The target was a response regulator from an unclassified Bradyrhizobium, possibly just one domain of the protein.

Target sequence: MGQGTPIAPTNPLAGKRILIVEDEYFLADDLADEFRRLGADVIGPVSEVVEAQKALQLGRPIDAALLDINLRSEMIFPFARALRERDIFFIFTTGYDKTSIRPEFADVPLWEKPLDIRAFTKGVAELLKGR

Starting nanobody (VHH) binder, numbered sequentially along the chain: QVQLAESGGGLVQPGGSLRLSCSASGGTSGLYYMGWYRQAPGKQRELVASINLVGSGATNYADSVKGRFTISRDNVEKRVYLEMNNLKPEDTAVYYCNAKTIRSQYWGQGTQVTVSS

Computed backbone of the complex, before any changes:
Amino acid sequence: MGQGTPIAPTNPLAGKRILIVEDEYFLADDLADEFRRLGADVIGPVSEVVEAQKALQLGRPIDAALLDINLRSEMIFPFARALRERDIFFIFTTGYDKTSIRPEFADVPLWEKPLDIRAFTKGVAELLKGR
Amino acid sequence: QVQLAESGGGLVQPGGSLRLSCSASGGTSGLYYMGWYRQAPGKQRELVASINLVGSGATNYADSVKGRFTISRDNVEKRVYLEMNNLKPEDTAVYYCNAKTIRSQYWGQGTQVTVSS
Repeated sequence: MGQGTPIAPTNPLAGKRILIVEDEYFLADDLADEFRRLGADVIGPVSEVVEAQKALQLGRPIDAALLDINLRSEMIFPFARALRERDIFFIFTTGYDKTSIRPEFADVPLWEKPLDIRAFTKGVAELLKGR
Repeated sequence: QVQLAESGGGLVQPGGSLRLSCSASGGTSGLYYMGWYRQAPGKQRELVASINLVGSGATNYADSVKGRFTISRDNVEKRVYLEMNNLKPEDTAVYYCNAKTIRSQYWGQGTQVTVSS
């Protein structure tokens, strides 16, 4: 069978560690479940920046972070800067009622809610190809 | 590698319009951002407009061009456009296309826009 595809296709996020910072519990759980289905090791999800900071301080590799800019705390932007200083890739999600996006982050990948979970996680996986 | 080709620059009178085009070719998988920057003689390169290639295609504009310039993308091809209306002499610059992946960014060779009476 020349086209006997491996029955377990490559998990596109195998070996990747994804930090999820999101305070909507059901969304956070759905994101974590789908990322894990694609092979990722999910850090969190966490609902507060202080928890995300603790994960960063542990020094474990983070391949990408998903940051909800509508989090109740303005500390998401200083946290994003800390990620940038460590050369950690991150993306933002935002609601329709956008918090202003600072010019310094204009080139960060941005998805608007509501998210299509499968399309979103597939999009993130595509961005992480080659990391 | 990604290669960017700009077109559409030229000489135009104040109040006129131009449309810039930038096409991306090569290994364009993973591009998430395309944008236009400009550089006038003796000035630093500055962002003019950008568009996300992911999500809903969120756009950003420099304050100096809001309401006059519009960035858009071709959903079928890796191409972006900058529609420039009501052009002013201060818009005179070399306009550069920029595209980004996680690892790298890429620049075109630039196209001259000159607004003069």

All structures and binding changes here came from computational prediction, and none was measured.

The first design made the replacement Y32M in the binder's CDR1. Tyr32 had hydrogen-bonded to the backbone of target Asp107 and rested against Pro109 and Leu127. The thing to know about Y32M is that it greatly weakened the predicted interaction. The variant could not be placed reliably, so its contacts were unknown. Methionine probably lacked the flat, rigid surface that the ring had offered. The starting design remained the incumbent, the best so far.

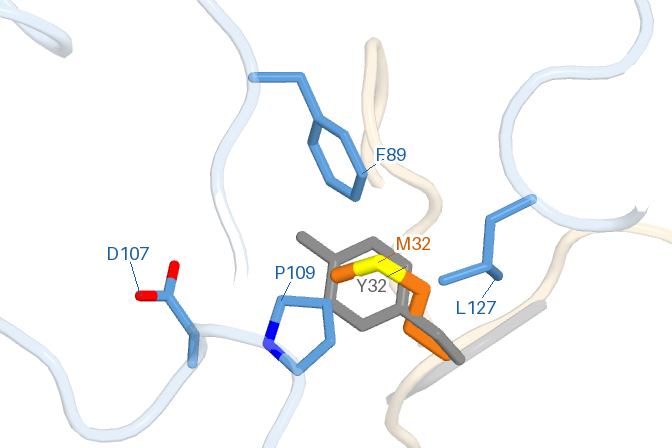
Y32M overlaid on the earlier pose near target Phe89, Asp107, Pro109 and Leu127, with the old side chain gray, the new one orange and target residues blue. Dashes in these pictures mark polar contacts in a single prediction; the text goes by what most predictions agree on, which may be fewer bonds.

V54W changed a CDR2 valine that lay against target Pro109 and Trp111. So, the V54W variant versus the incumbent: the variant was predicted to bind far more weakly, and it was dropped. No dependable pose emerged. Both residues are hydrophobic, but tryptophan is much larger and may simply not have fitted.

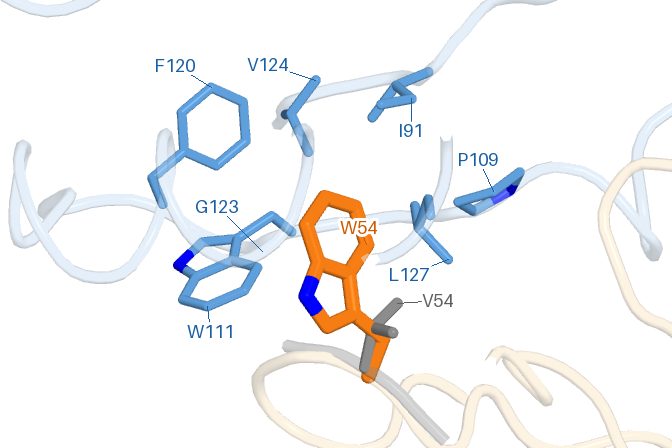
V54W among target residues including Pro109, Trp111 and Leu127.

Y32L returned to the binder tyrosine that touched target Asp107, Pro109 and Leu127. This replacement rendered the binder much less potent in the prediction, and Tyr32 stayed. The binding arrangement was again uncertain. Since leucine fared as methionine had, hydrophobicity alone seemed a poor substitute for the aromatic ring.

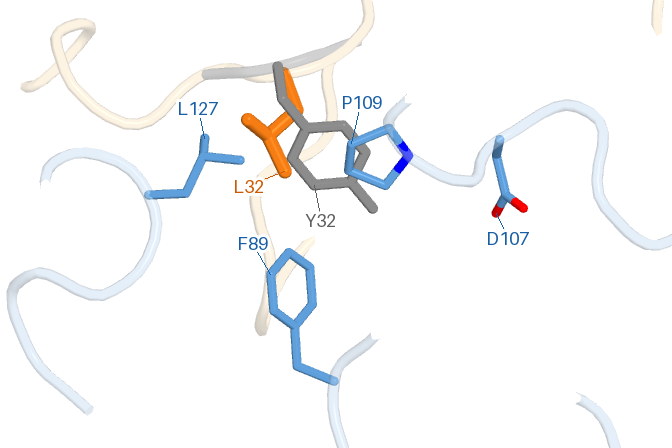
Y32L overlaid on the earlier pose beside target Phe89, Asp107, Pro109 and Leu127.

In CDR3, K100A replaced a lysine that leaned on target Asp107 and formed a salt bridge with it. K100A appeared to impair modelled binding severely and was set aside. There was no trustworthy pose to inspect, but alanine has neither the reach nor the positive charge to pair with an aspartate, which likely explained the loss.

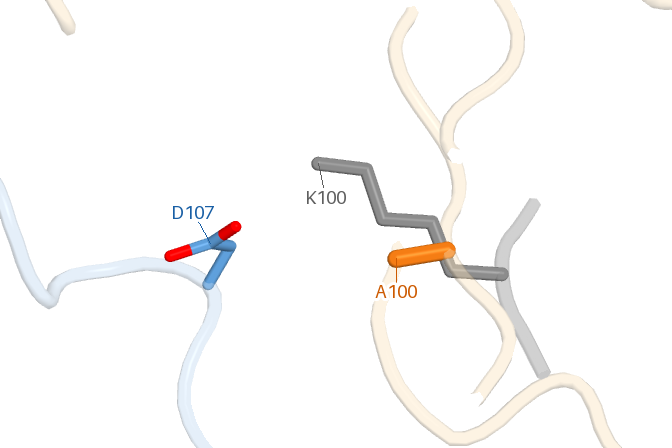
K100A next to target Asp107.

The next design put asparagine in place of that same lysine, the salt-bridge partner of target Asp107. K100N: a worse binder by prediction, so Lys100 was retained. The drop was smaller than with alanine, though the pose was still unresolved. A short, neutral amide can form hydrogen bonds, but it apparently could not stand in for a long, charged side chain.

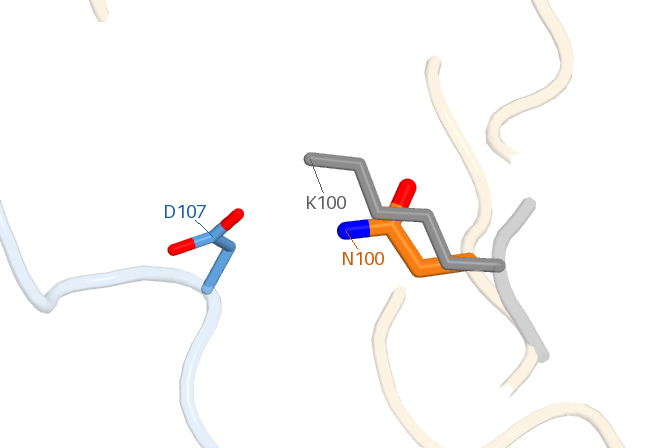
K100N next to target Asp107.

G55I added a side chain to a CDR2 glycine that only grazed target Leu110 and Trp111, both on a strand. The thing to know about G55I is that it sharply weakened the computed interaction, leaving the incumbent in place. No convincing complex was obtained. Isoleucine may have crowded the strand or forbidden a backbone conformation that glycine allows.

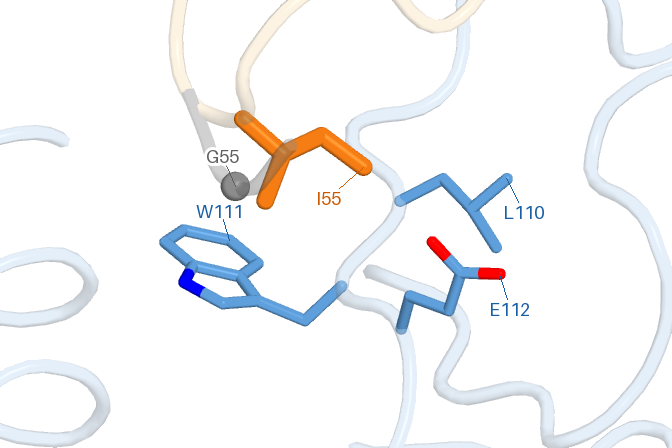
G55I beside target Leu110, Trp111 and Glu112.

V54I added one carbon to the binder valine resting on target Pro109 and Trp111. So, this variant versus the incumbent: it was expected to bind more weakly, and Val54 stayed. Its position on the target was uncertain. With a modest enlargement doing harm and tryptophan doing more, this spot seemed to have little spare room.

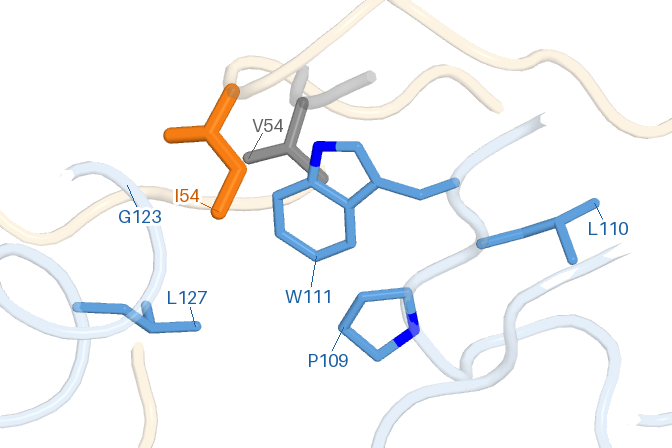
V54I near target Pro109, Leu110, Trp111 and Leu127.

Y32W put a larger aromatic residue where the binder's tyrosine met target Asp107, Pro109 and Leu127. It rendered the binder less potent in the model and was not kept. Its contacts could not be assigned. Tryptophan cost less than methionine or leucine, suggesting that an aromatic face mattered and that tyrosine had the more suitable size and shape.

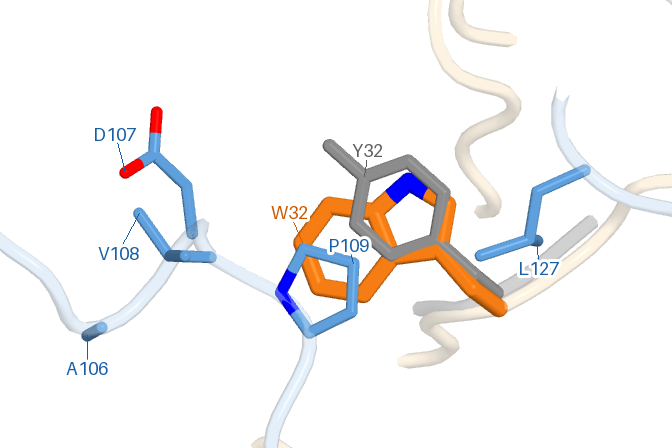
Y32W near target Asp107, Val108, Pro109 and Leu127.

R103S shortened a CDR3 arginine that had hydrogen-bonded to the backbone of target Gly130. R103S appeared to have essentially no effect on predicted binding, so the incumbent kept its arginine. Serine made no lasting contact with the target, and binder Ile102 lost its packing against Leu127. Those contacts seemingly contributed little in this design.

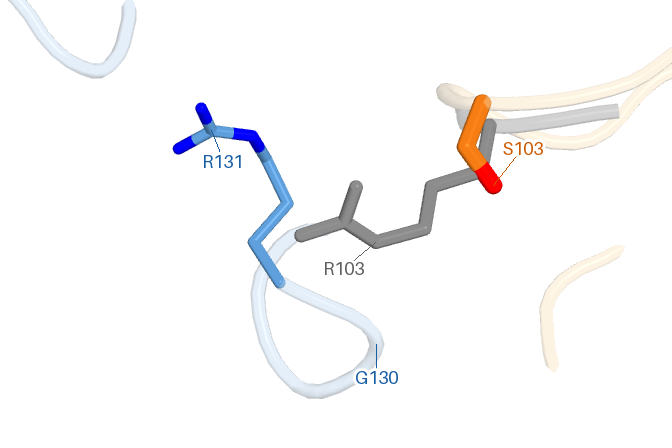
R103S beside target Gly130 and Arg131.

The design carrying S50E changed a CDR2 serine that just brushed target Ala106. S50E: a much worse binder in the prediction, and it was discarded. No reliable placement was found. Glutamate brought both bulk and negative charge into the neighborhood of target Asp107, so crowding or repulsion could have been responsible.

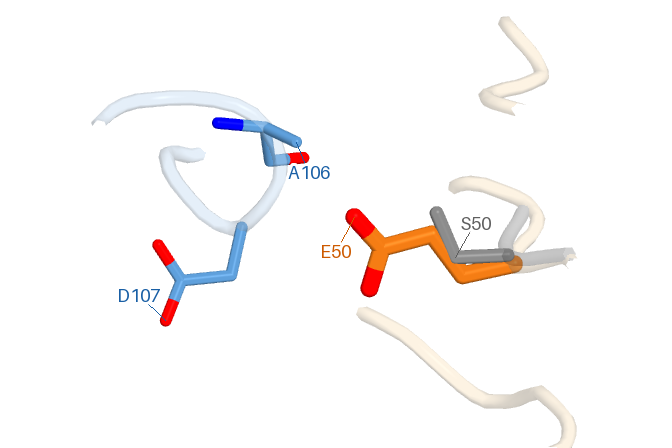
S50E overlaid on the earlier pose near target Ala106 and Asp107.

N52P replaced a CDR2 asparagine that had hydrogen-bonded to the backbone of target Leu110. The thing to know about N52P is that it strengthened the predicted interaction, and this design became the incumbent. Proline itself made no steady target contact, and the gains came elsewhere. Binder Ser56 formed a backbone-to-backbone hydrogen bond with Leu110, Val54 reached Leu127, and Tyr32 met Phe89 while losing its hydrogen bond to Asp107. Proline restricts the backbone, so it may have held CDR2 in a shape that suited the target strand. The result also suggested that Tyr32 mattered more for its ring than for that hydrogen bond.

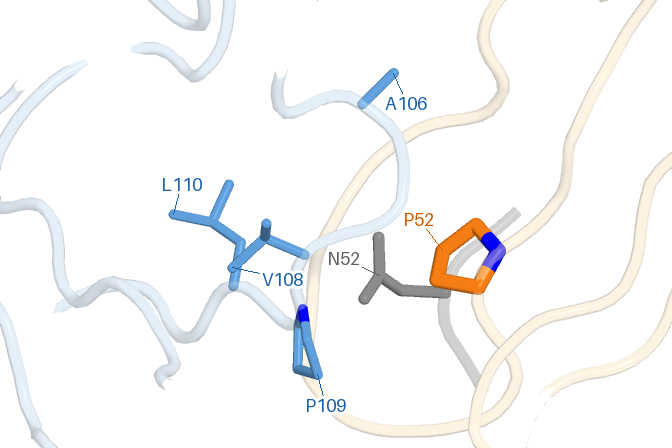
N52P near target Ala106, Val108, Pro109 and Leu110.

With Pro52 carried forward, I102L altered a CDR3 isoleucine nestled against target Phe89 and the helix residues Leu127 and Leu128. So, the I102L variant versus the new incumbent: its computed binding was far weaker, and it was rejected. No credible pose was available to explain this. The two residues are isomers, so shape presumably mattered more than hydrophobicity alone.

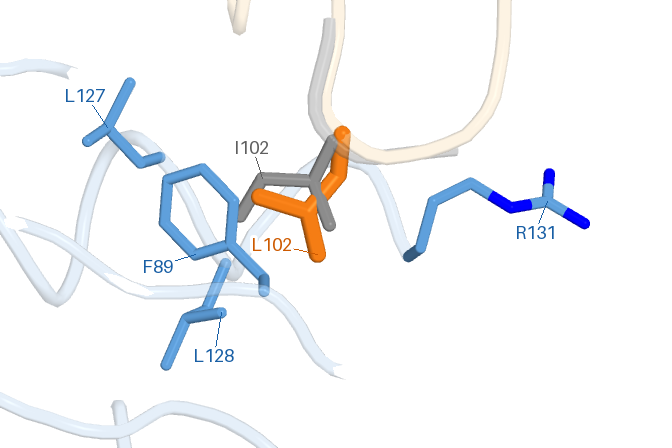
I102L among target Phe89, Leu127, Leu128 and Arg131.

G55N placed a polar side chain at the binder glycine that skimmed target Leu110 and Trp111. It rendered the binder far less potent by prediction, and Gly55 stayed. The pose was undetermined. Asparagine can adopt some of glycine's unusual backbone angles, yet it fared as isoleucine had, hinting that there was little room for a side chain.

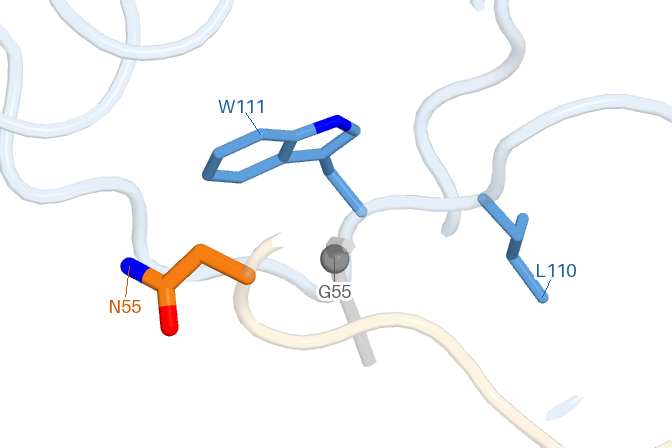
G55N beside target Leu110 and Trp111.

I102Y swapped the binder isoleucine touching target Phe89, Leu127 and Leu128 for an aromatic residue. I102Y appeared to improve modelled binding, and the design with Pro52 and Tyr102 became the incumbent. Tyrosine kept the contacts with Phe89 and Leu128 but not Leu127, while binder Val54 lost touch with Pro109. The contacts alone did not explain the gain. A flat ring may have matched this surface better than either isoleucine or leucine.

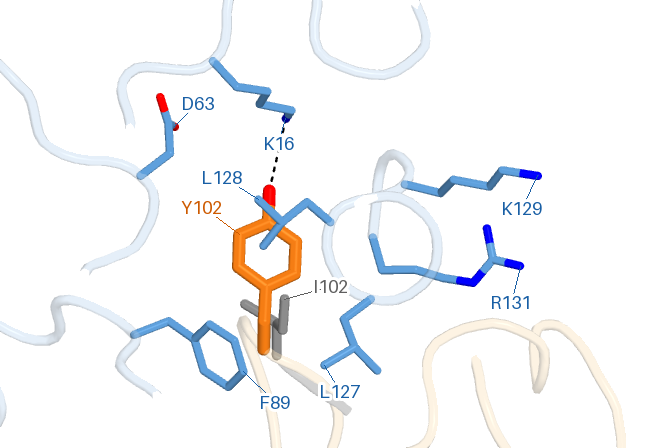
I102Y with surrounding target residues including Asp63, Phe89, Leu127 and Leu128.

On that background, S29V changed a CDR1 serine that had no consistent contact with the target. S29V: a better predicted binder, and the new incumbent. Valine settled against Lys129 in the target helix. Binder Tyr102 also gained contact with Gly130, and Ser104 hydrogen-bonded to the backbone of Arg131. A lysine's hydrocarbon stem can serve as a packing surface, so valine probably extended the interface and helped seat the target's C-terminal end against CDR3.

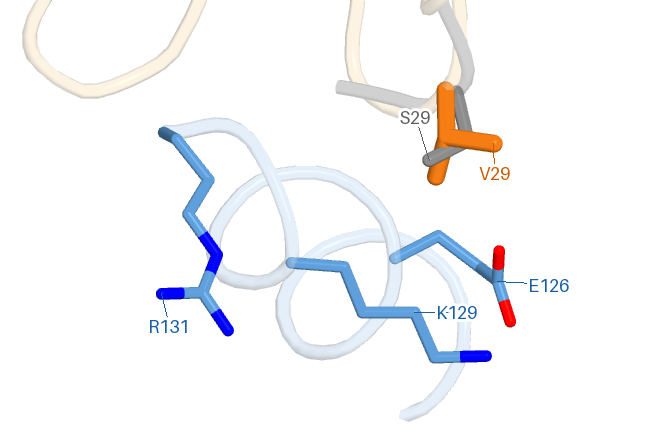
S29V near target Glu126, Lys129 and Arg131.

The best design overall combined N52P, I102Y and S29V. It was predicted to bind far better than the starting nanobody, although confidence in its modelled interface was only moderate.

Final sequence: QVQLAESGGGLVQPGGSLRLSCSASGGTVGLYYMGWYRQAPGKQRELVASIPLVGSGATNYADSVKGRFTISRDNVEKRVYLEMNNLKPEDTAVYYCNAKTYRSQYWGQGTQVTVSS

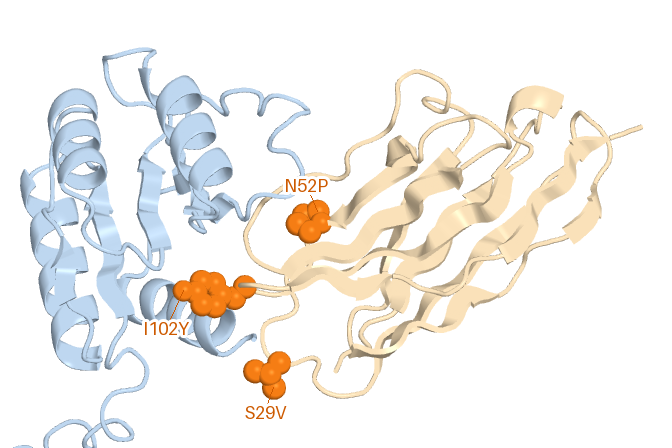
The whole final complex, with the target pale blue, the binder pale orange and the side chains changed from the start as orange spheres.

The predictions favored a binder that covered the target's hydrophobic surface with closely fitted side chains. Binder Tyr32 lay on Phe89, Pro109 and Leu127, Val54 on Trp111 and Leu127, and Tyr102 on Phe89, Leu128 and Gly130. Among the residues tried, tyrosine was preferred at 32 and 102, and compact valine at 54. Valine at 29 added packing against target Lys129.

Around that surface, the predictions favored a long, positive side chain at binder position 100 to pair with target Asp107, with Tyr33 and Asn60 resting on Asp107 and Ala106 respectively. In CDR2 they favored proline at 52 and glycine at 55, with Ser56 hydrogen-bonding to the target backbone at Leu110 and Glu112. In the final model, binder Tyr102 also hydrogen-bonded to the backbone of target Asp63, and Arg103 formed a salt bridge with that residue. The value of this bridge was untested, since position 103 had tolerated serine only in the starting design.

The choices to avoid, by these predictions, were methionine, leucine or tryptophan at 32, extra bulk at 54, a side chain at 55, a short neutral residue at 100, glutamate at 50 and leucine at 102.